# Editing a minibinder against a sigma factor

The target is a sigma-70 family RNA polymerase sigma factor from a Deltaproteobacteria bacterium.

Target sequence: MRRERIVLDKTLRSLRKGRRDPAFREALEELHATCYRYLLQQLLPRLDQEAQVVVGEFFLDFLRRKRYLEIPREEEAARRWFFKEVAHFVLDRLRICAS

Starting binder sequence: LTKKEKLKIDLKWKRLIEIFLDQLWKNIMKIVAELKKEGDEDRLEDEIQEQIESYRAIIEMLKDYIKEDAKDKDLVQIYKDLIKIVEKLIKKLQ

Structure prediction before any mutation:
Amino acid sequence: MRRERIVLDKTLRSLRKGRRDPAFREALEELHATCYRYLLQQLLPRLDQEAQVVVGEFFLDFLRRKRYLEIPREEEAARRWFFKEVAHFVLDRLRICAS
Amino acid sequence: LTKKEKLKIDLKWKRLIEIFLDQLWKNIMKIVAELKKEGDEDRLEDEIQEQIESYRAIIEMLKDYIKEDAKDKDLVQIYKDLIKIVEKLIKKLQ
């Protein structure tokens, strides 16, 4: 818990500050590692795609739409927002595969 | 799209979501078993809570889909069925 949760909270806080924050790139890399290890790599073998490609597409969309500016200030809200964002991406990706 | 073709796509999407939920559950059970074997109660409790949050995020997205697709009664029923599945999974973790 404590180390991993603390890291996620700090990561989301840094990302919310935007691309000009000096910690932004490091926070983005940490978030990418978290998504890859925990949520998407473990959950996507049935999509017939490499997890790296799917996580990359998530992060390209995340950056293009500047989604990091939408991260709530409150830590619990920020974590809930993040998990919903990942769930949204996974479910939309599965819908594309069903087409 | 014909109505028949759309129904096939929607049911395939439902099936893919069900497979995804099953894979998530199996992975959670592997992690829980490993943490129990190690005796790390703090990490076990945190992992269970984090996975409940993941399932709740899926429910929130399915509820958003219900709002978006409110006129499509077949899709709404699919989303409601999936929500019931996820709620049962959350209950098993609690």

All structures and outcomes here are computed predictions, with nothing measured in a lab.

## The binder's first helix

Problem: How does W13L+N27Y compare with the starting design?

Solution: The pair is predicted to be neutral and is not kept. Binder Trp13 hydrogen-bonds to the backbone of target Leu91 and lies against Leu94, Arg95 and Ala98; leucine retains only the last two contacts. Binder position 27 trades target Gln42 for Met1. The whole pose shifts, and new contacts, including a salt bridge from binder Glu47 to target Arg5, may offset the losses.

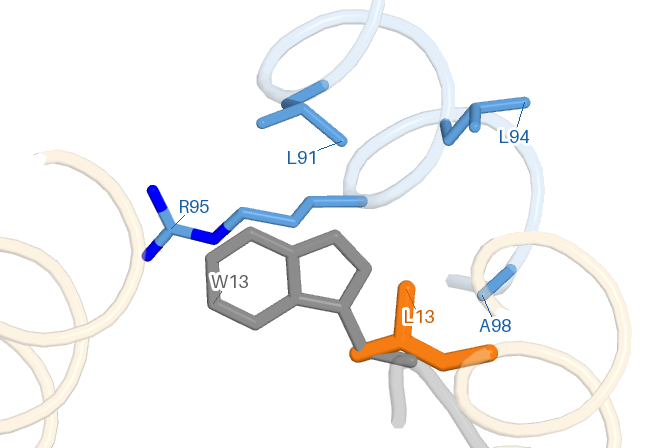
W13L is shown with the old side chain in gray, the new one in orange, and target Leu91, Leu94, Arg95 and Ala98 in blue. These views use one predicted model apiece and draw its polar contacts as dashes; a bond that most other predictions lack is treated as absent in the text.

Problem: What does the larger side chain of L24W do?

Solution: This mutant scores below the starting design. Binder Leu24 has no consistent target contact here, and with tryptophan the binder cannot be placed reliably. The double ring may be too bulky for the available space.

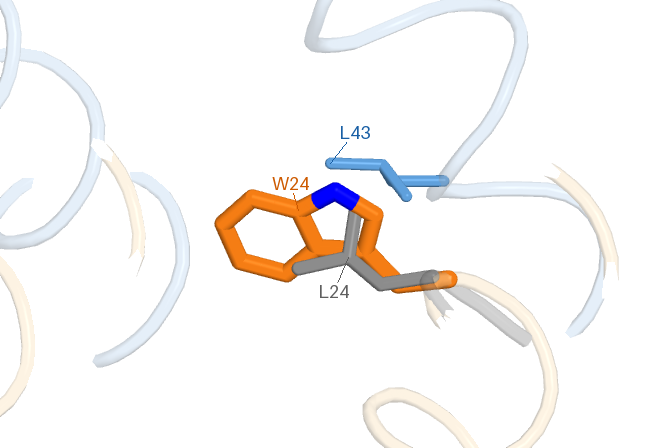
L24W is overlaid on the earlier pose beside target Leu43.

Problem: What happens when L16F introduces an aromatic ring?

Solution: Predicted binding is weaker. Binder Leu16 rests against target Cys97 and Ala98, whereas the mutant has no dependable pose. A flat, rigid ring may fit this patch less easily than leucine in the starting design.

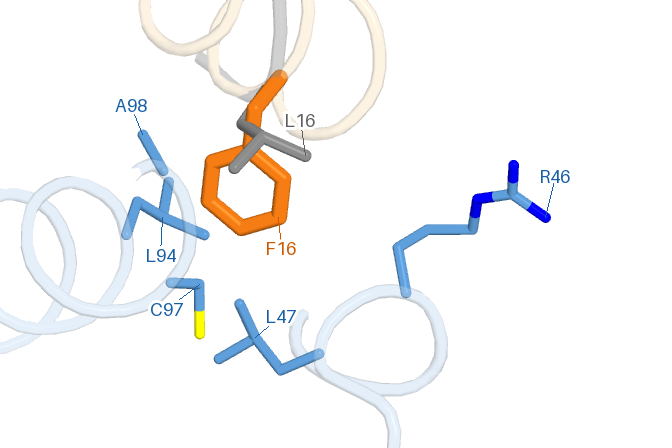
L16F is overlaid on the earlier pose near target Leu94, Cys97 and Ala98.

## The far end of the second helix

Problem: How does Y65V affect the design?

Solution: The edit is computed to be unfavorable. Binder Tyr65 touches target Leu91 and hydrogen-bonds to Asp92. Valine has neither the reach nor the hydroxyl, which may explain why the mutant's placement is uncertain.

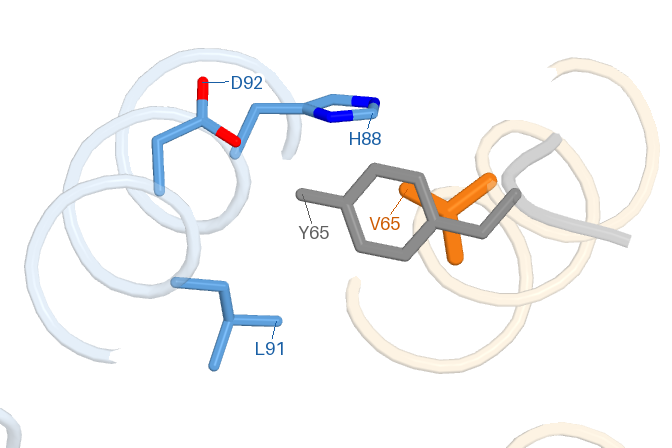
Y65V is shown with target His88, Leu91 and Asp92.

Problem: What follows from reversing a charge with R56E?

Solution: It is predicted to be beneficial, and this mutant becomes the best design so far. Neither arginine nor glutamate at binder position 56 holds a steady target contact, so contacts do not explain the gain. A negative charge plausibly suits the neighborhood of target Arg80, since charges act over a distance.

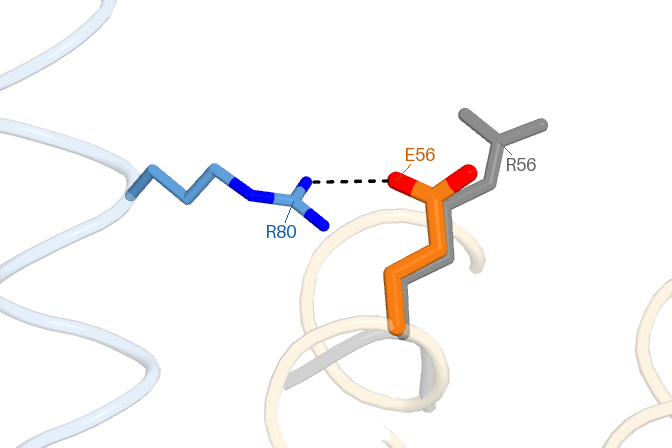
R56E is shown with target Arg80.

## Across the helical bundle

Problem: With R56E in place, what is the effect of K12W+E60S?

Solution: Predicted binding is much weaker. Binder Lys12 had touched target Ala98, and binder Glu60 target Lys84, but the mutant lacks a reliable pose. Added bulk, lost negative charge or both could be responsible.

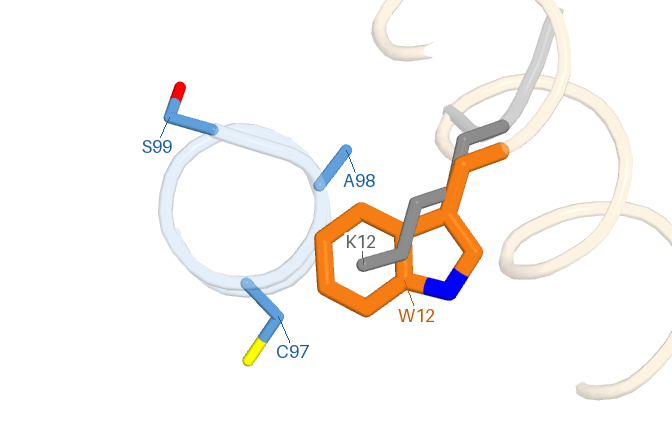
K12W is overlaid on the earlier pose near target Cys97, Ala98 and Ser99.

Problem: How does the design respond to L24K?

Solution: It scores far below the best design so far, in which binder Leu24 now contacts target Gln42. With lysine, the arrangement of the complex is uncertain. Together with L24W, this suggests that the site prefers an uncharged side chain of moderate size.

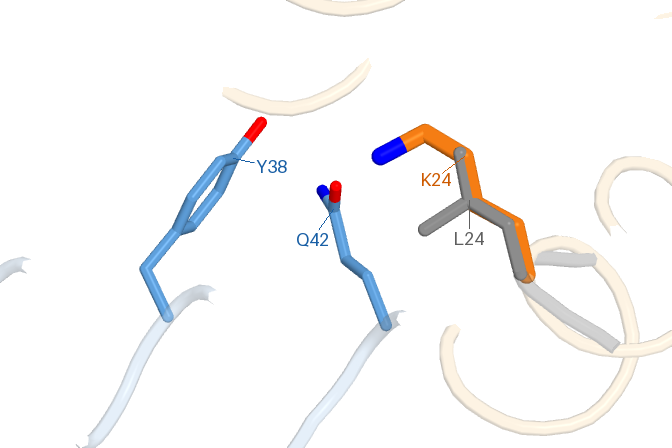
L24K is overlaid on the earlier pose beside target Tyr38 and Gln42.

Problem: What about the combination F20M+L24K?

Solution: It is predicted to be strongly deleterious. Binder Phe20 had nestled among target Leu43, Val90 and Leu94, and no clear pose remains. Because L24K alone has a similarly large effect, the methionine cannot be judged separately.

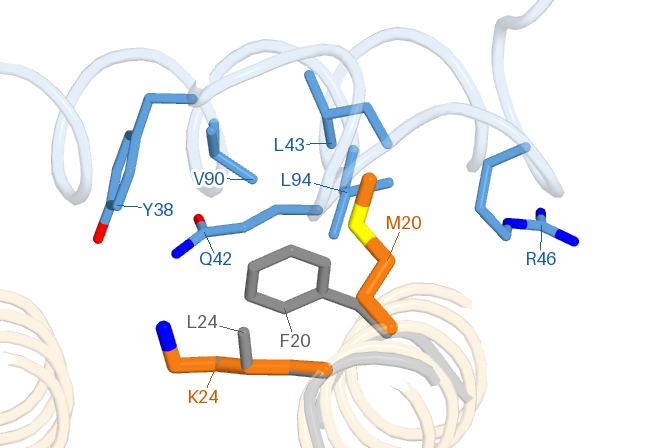
F20M+L24K is overlaid on the earlier pose with target Gln42, Leu43, Val90 and Leu94.

Problem: What does V86L do in the binder's third helix?

Solution: The mutant scores below the best design so far and cannot be confidently positioned. Binder Val86 has no regular target partner, so interface contacts offer no explanation. Leucine might disturb the binder's own packing.

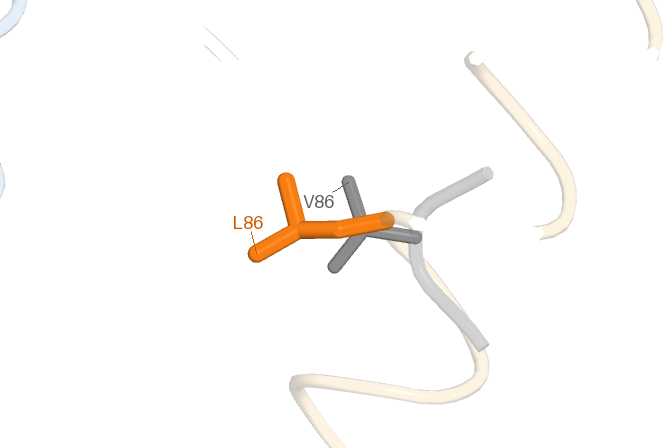
V86L is shown with no target residue close enough to draw.

Problem: How does E47M+A57E fare on the second helix?

Solution: The pair is computed to be highly unfavorable, leaving the pose unresolved. Binder Glu47 had formed a salt bridge with target Arg2, which methionine cannot make. Binder Ala57 had sat against target Phe83 and Lys84, where glutamate may lack room despite its complementary charge. Either edit could account for the drop.

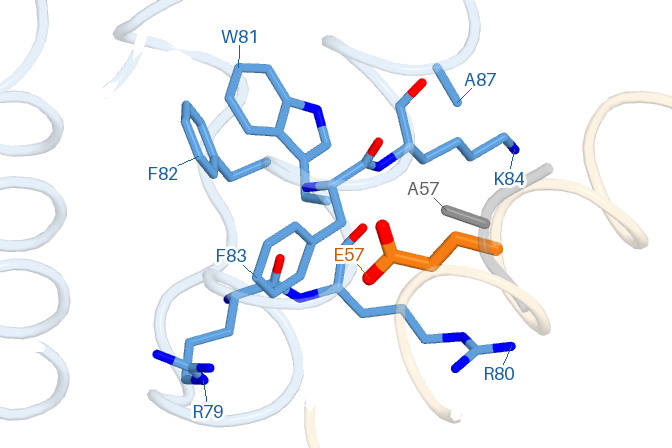
A57E is overlaid on the earlier pose near target Arg80, Phe83, Lys84 and Ala87.

Problem: What is the outcome of Q23L+I31S?

Solution: Predicted binding is far weaker, with no trustworthy pose. Binder Gln23 only grazes target Pro45, and binder Ile31 has no lasting target contact, so the contacts reveal little. One possibility is that serine removes hydrophobic support within the bundle.

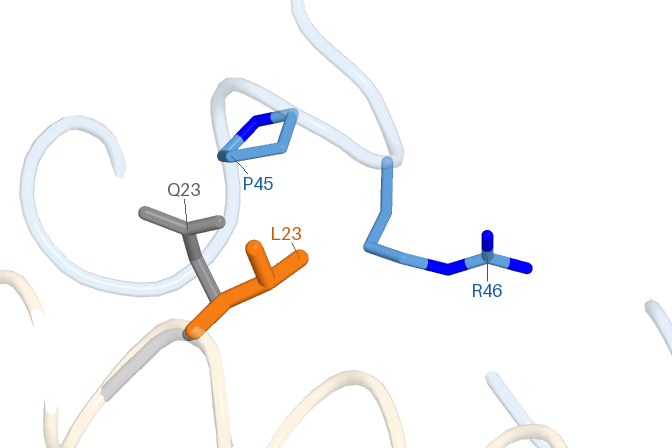
Q23L is overlaid on the earlier pose beside target Pro45 and Arg46.

Problem: Where does K12Q+F20L rank?

Solution: It scores far below the best design so far, and its placement is unclear. Leucine may cover target Leu43, Val90 and Leu94 less fully than binder Phe20 does. However, binder Lys12, which touched target Ala98, changes too, so the cause remains open.

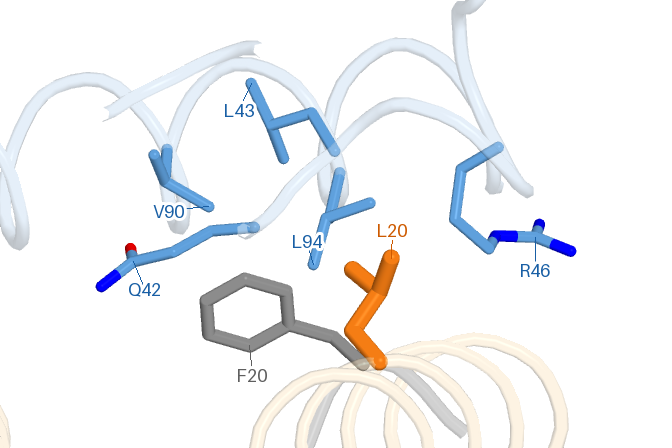
F20L is overlaid on the earlier pose among target Leu43, Val90 and Leu94.

## Around target Phe83 and Lys84

Problem: What happens when E50L+E60D replaces two glutamates?

Solution: Predicted binding is much stronger, and both edits join R56E in the best design so far. Binder Glu50 had touched only target Phe83, while leucine also reaches Glu4 and Arg5. Binder Asp46 gains hydrogen bonds to the backbone of those two residues. Binder Asp60 keeps the contact with target Lys84 and adds a salt bridge to Arg80. Leucine plausibly suits an aromatic neighbor better than a carboxylate does, but this mutant alone cannot divide the credit.

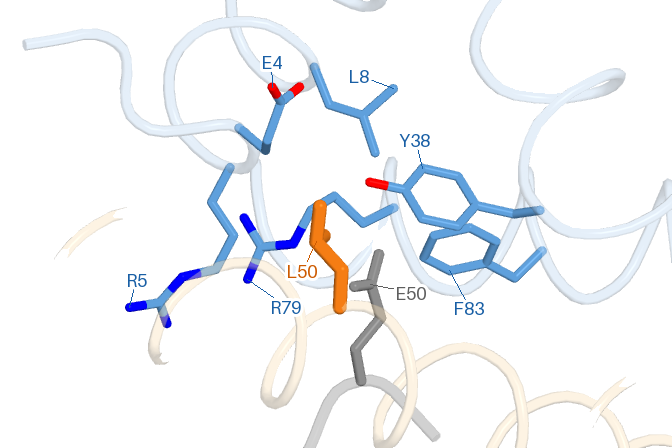
E50L is shown with target Glu4, Arg5, Leu8 and Phe83.

Problem: From there, what does L50A+L62V do?

Solution: It is predicted to be strongly deleterious. Binder Ala50 loses leucine's contacts with target Glu4, Arg5 and Phe83, and binder Asp46 lets go of target Arg5. Binder position 62 loses only a faint contact with target Leu91. This points toward position 50, although valine could also alter internal packing.

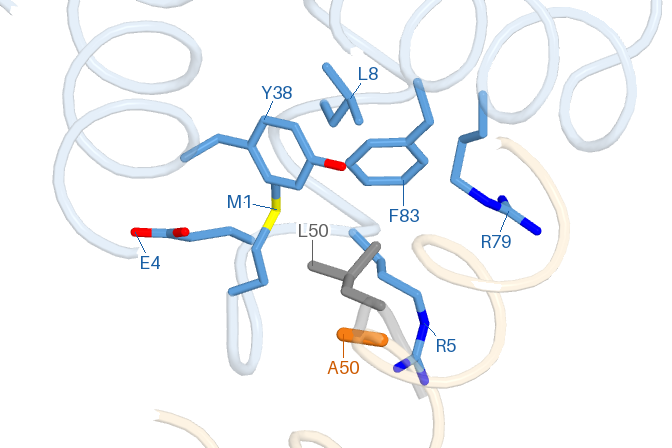
L50A is shown with target Glu4, Arg5, Tyr38 and Phe83.

Problem: How does L24M+D60E compare?

Solution: It scores about level with the best design so far and is set aside. Binder Leu24 contacts target Leu39 and Gln42, while methionine just brushes Gln42. Binder Glu60 preserves the salt bridge to target Arg80. Both edits retain the original chemical character, which may be why they are tolerated.

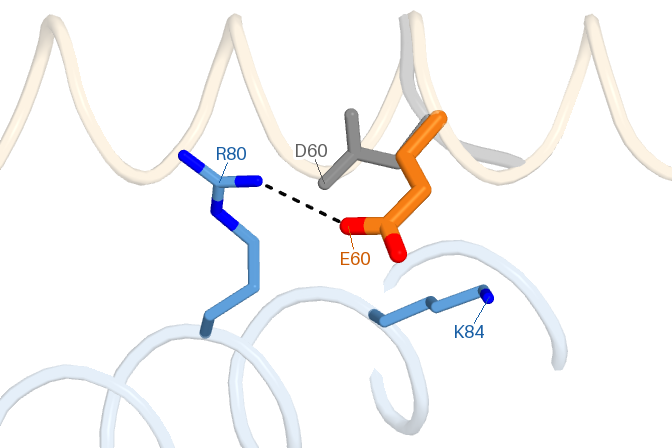
The D60E edit of this pair is shown with target Arg80 and Lys84.

Problem: What does D60E do alone?

Solution: The edit is predicted to be neutral, so binder Asp60 stays. Glutamate forms salt bridges with both target Arg80 and Lys84, where aspartate bridges only to Arg80, yet this brings no clear advantage. Since either acid serves, the earlier gain from E50L+E60D most likely comes from binder Leu50.

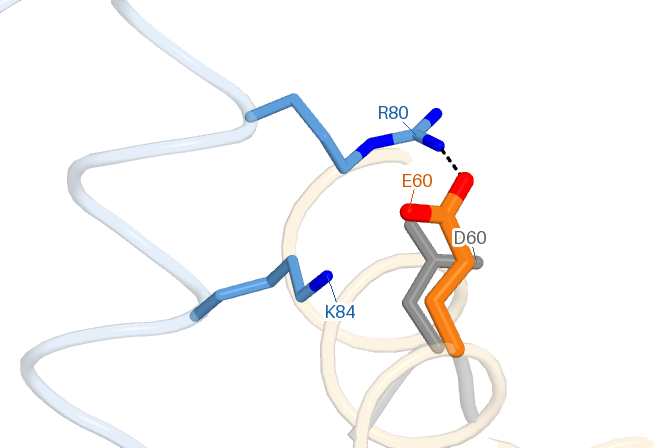
D60E alone is shown with target Arg80 and Lys84.

Problem: What is the effect of L50E+Y65L?

Solution: The pair is computed to be very unfavorable. Binder Glu50 gives up leucine's packing and brings a negative charge close to target Glu4, while binder Asp46 loses its hydrogen bonds to the target backbone. Binder Tyr65 had leaned on target His88, whereas leucine scarcely reaches Leu91. Charge repulsion fits the earlier results at position 50, though both edits may contribute.

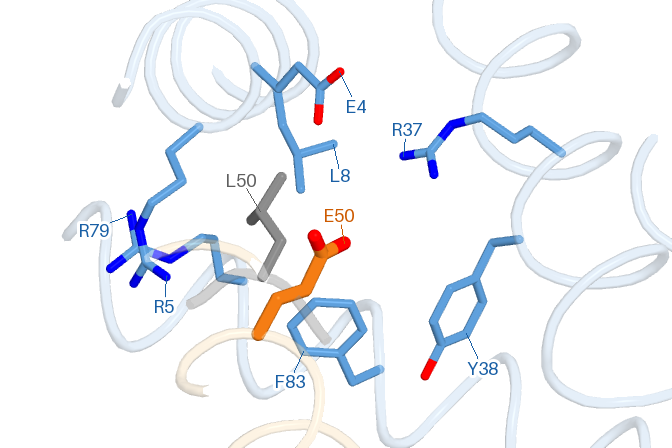
L50E is shown with target Glu4, Arg5, Arg79 and Phe83.

## Along the target's last helix and near Pro45

Problem: How does Q23R+M61V change the picture?

Solution: It scores above the best design so far, and both edits are carried forward. Binder Arg23 settles against target Pro45, where glutamine had only skimmed Gln42 and Arg46. Binder Val61 keeps methionine's contacts with target Ala87, His88 and Leu91 but loses Lys84. Binder Leu62 and Tyr65 now press against target Leu91, and the tyrosine hydrogen-bonds to target Asp92. The smaller valine may let its neighbors approach, but neither edit is tested alone.

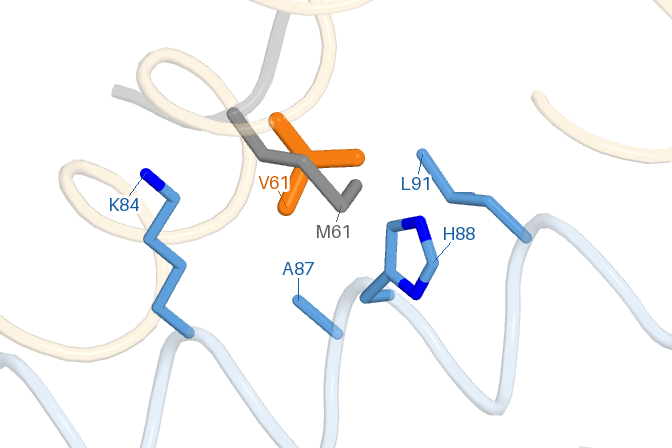
M61V is shown with target Lys84, Ala87, His88 and Leu91.

Problem: What results from W13F+L16F?

Solution: Predicted binding is about the same, and the edits are not adopted. Binder Phe13 still meets target Leu94 and Arg95 but cannot donate tryptophan's hydrogen bond. Binder Phe16, like leucine, contacts target Leu94, Cys97 and Ala98. L16F was unfavorable in the starting design, so its effect appears to depend on context, perhaps the smaller ring at position 13 or the edits kept since.

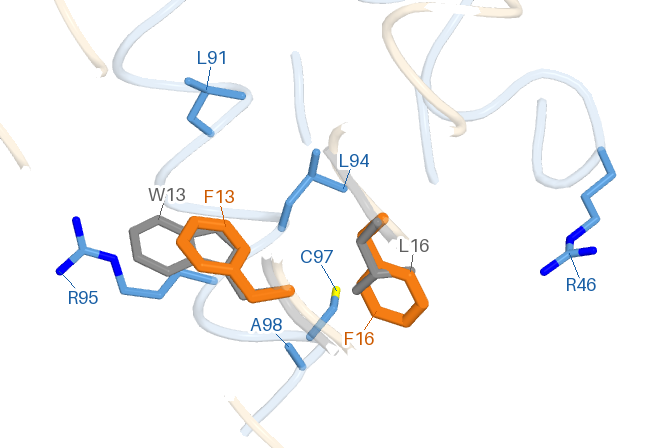
W13F+L16F is shown with target Leu91, Leu94, Arg95, Cys97 and Ala98.

## The whole interface

The best design overall carries Q23R+E50L+R56E+E60D+M61V. It scores far above the starting design, and its interface is confidently predicted.

Final binder sequence: LTKKEKLKIDLKWKRLIEIFLDRLWKNIMKIVAELKKEGDEDRLEDEIQLQIESYEAIIDVLKDYIKEDAKDKDLVQIYKDLIKIVEKLIKKLQ

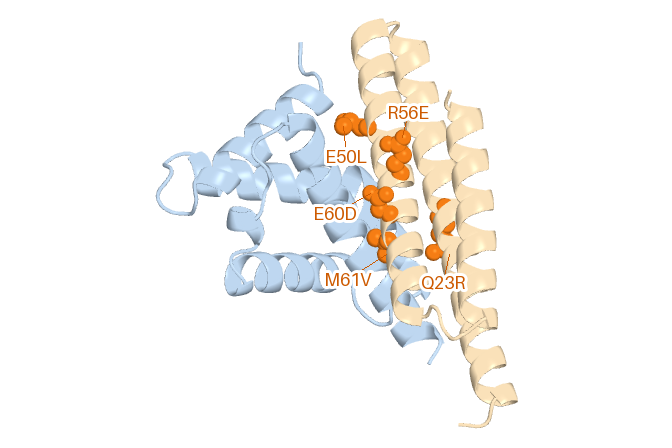
The final complex is shown with the target in pale blue, the binder in pale orange, and side chains that differ from the start as orange spheres.

The predictions favor a binder that covers the target's last helix with nonpolar side chains. The clearest preference is for leucine at binder position 50, between target Phe83, Glu4 and Arg5. Binder Ala57, Val61 and Tyr65 continue that surface, with the tyrosine also offering a hydrogen bond to target Asp92. On the binder's first helix, the favored design has phenylalanine at 20 and a medium-sized nonpolar residue at 24, while 13 and 16 accept some hydrophobic alternatives, depending on context. Binder Arg23 is favored together with Val61.

Around this surface, the predictions favor acids facing the target's basic residues. In the final model, binder Glu56 and Asp60 pair with target Arg80, and binder Asp64 with target Lys84; position 60 takes either acid. Binder Asp46 pairs with target Arg3 and Arg5, and binder Glu47 with target Arg37.

Single edits to the binder argue against lysine or tryptophan at 24, arginine at 56, valine at 65 and leucine at 86. Paired edits also caution against alanine or glutamate at 50 and, less conclusively, against removing the ring at 20 or enlarging the side chain at 57.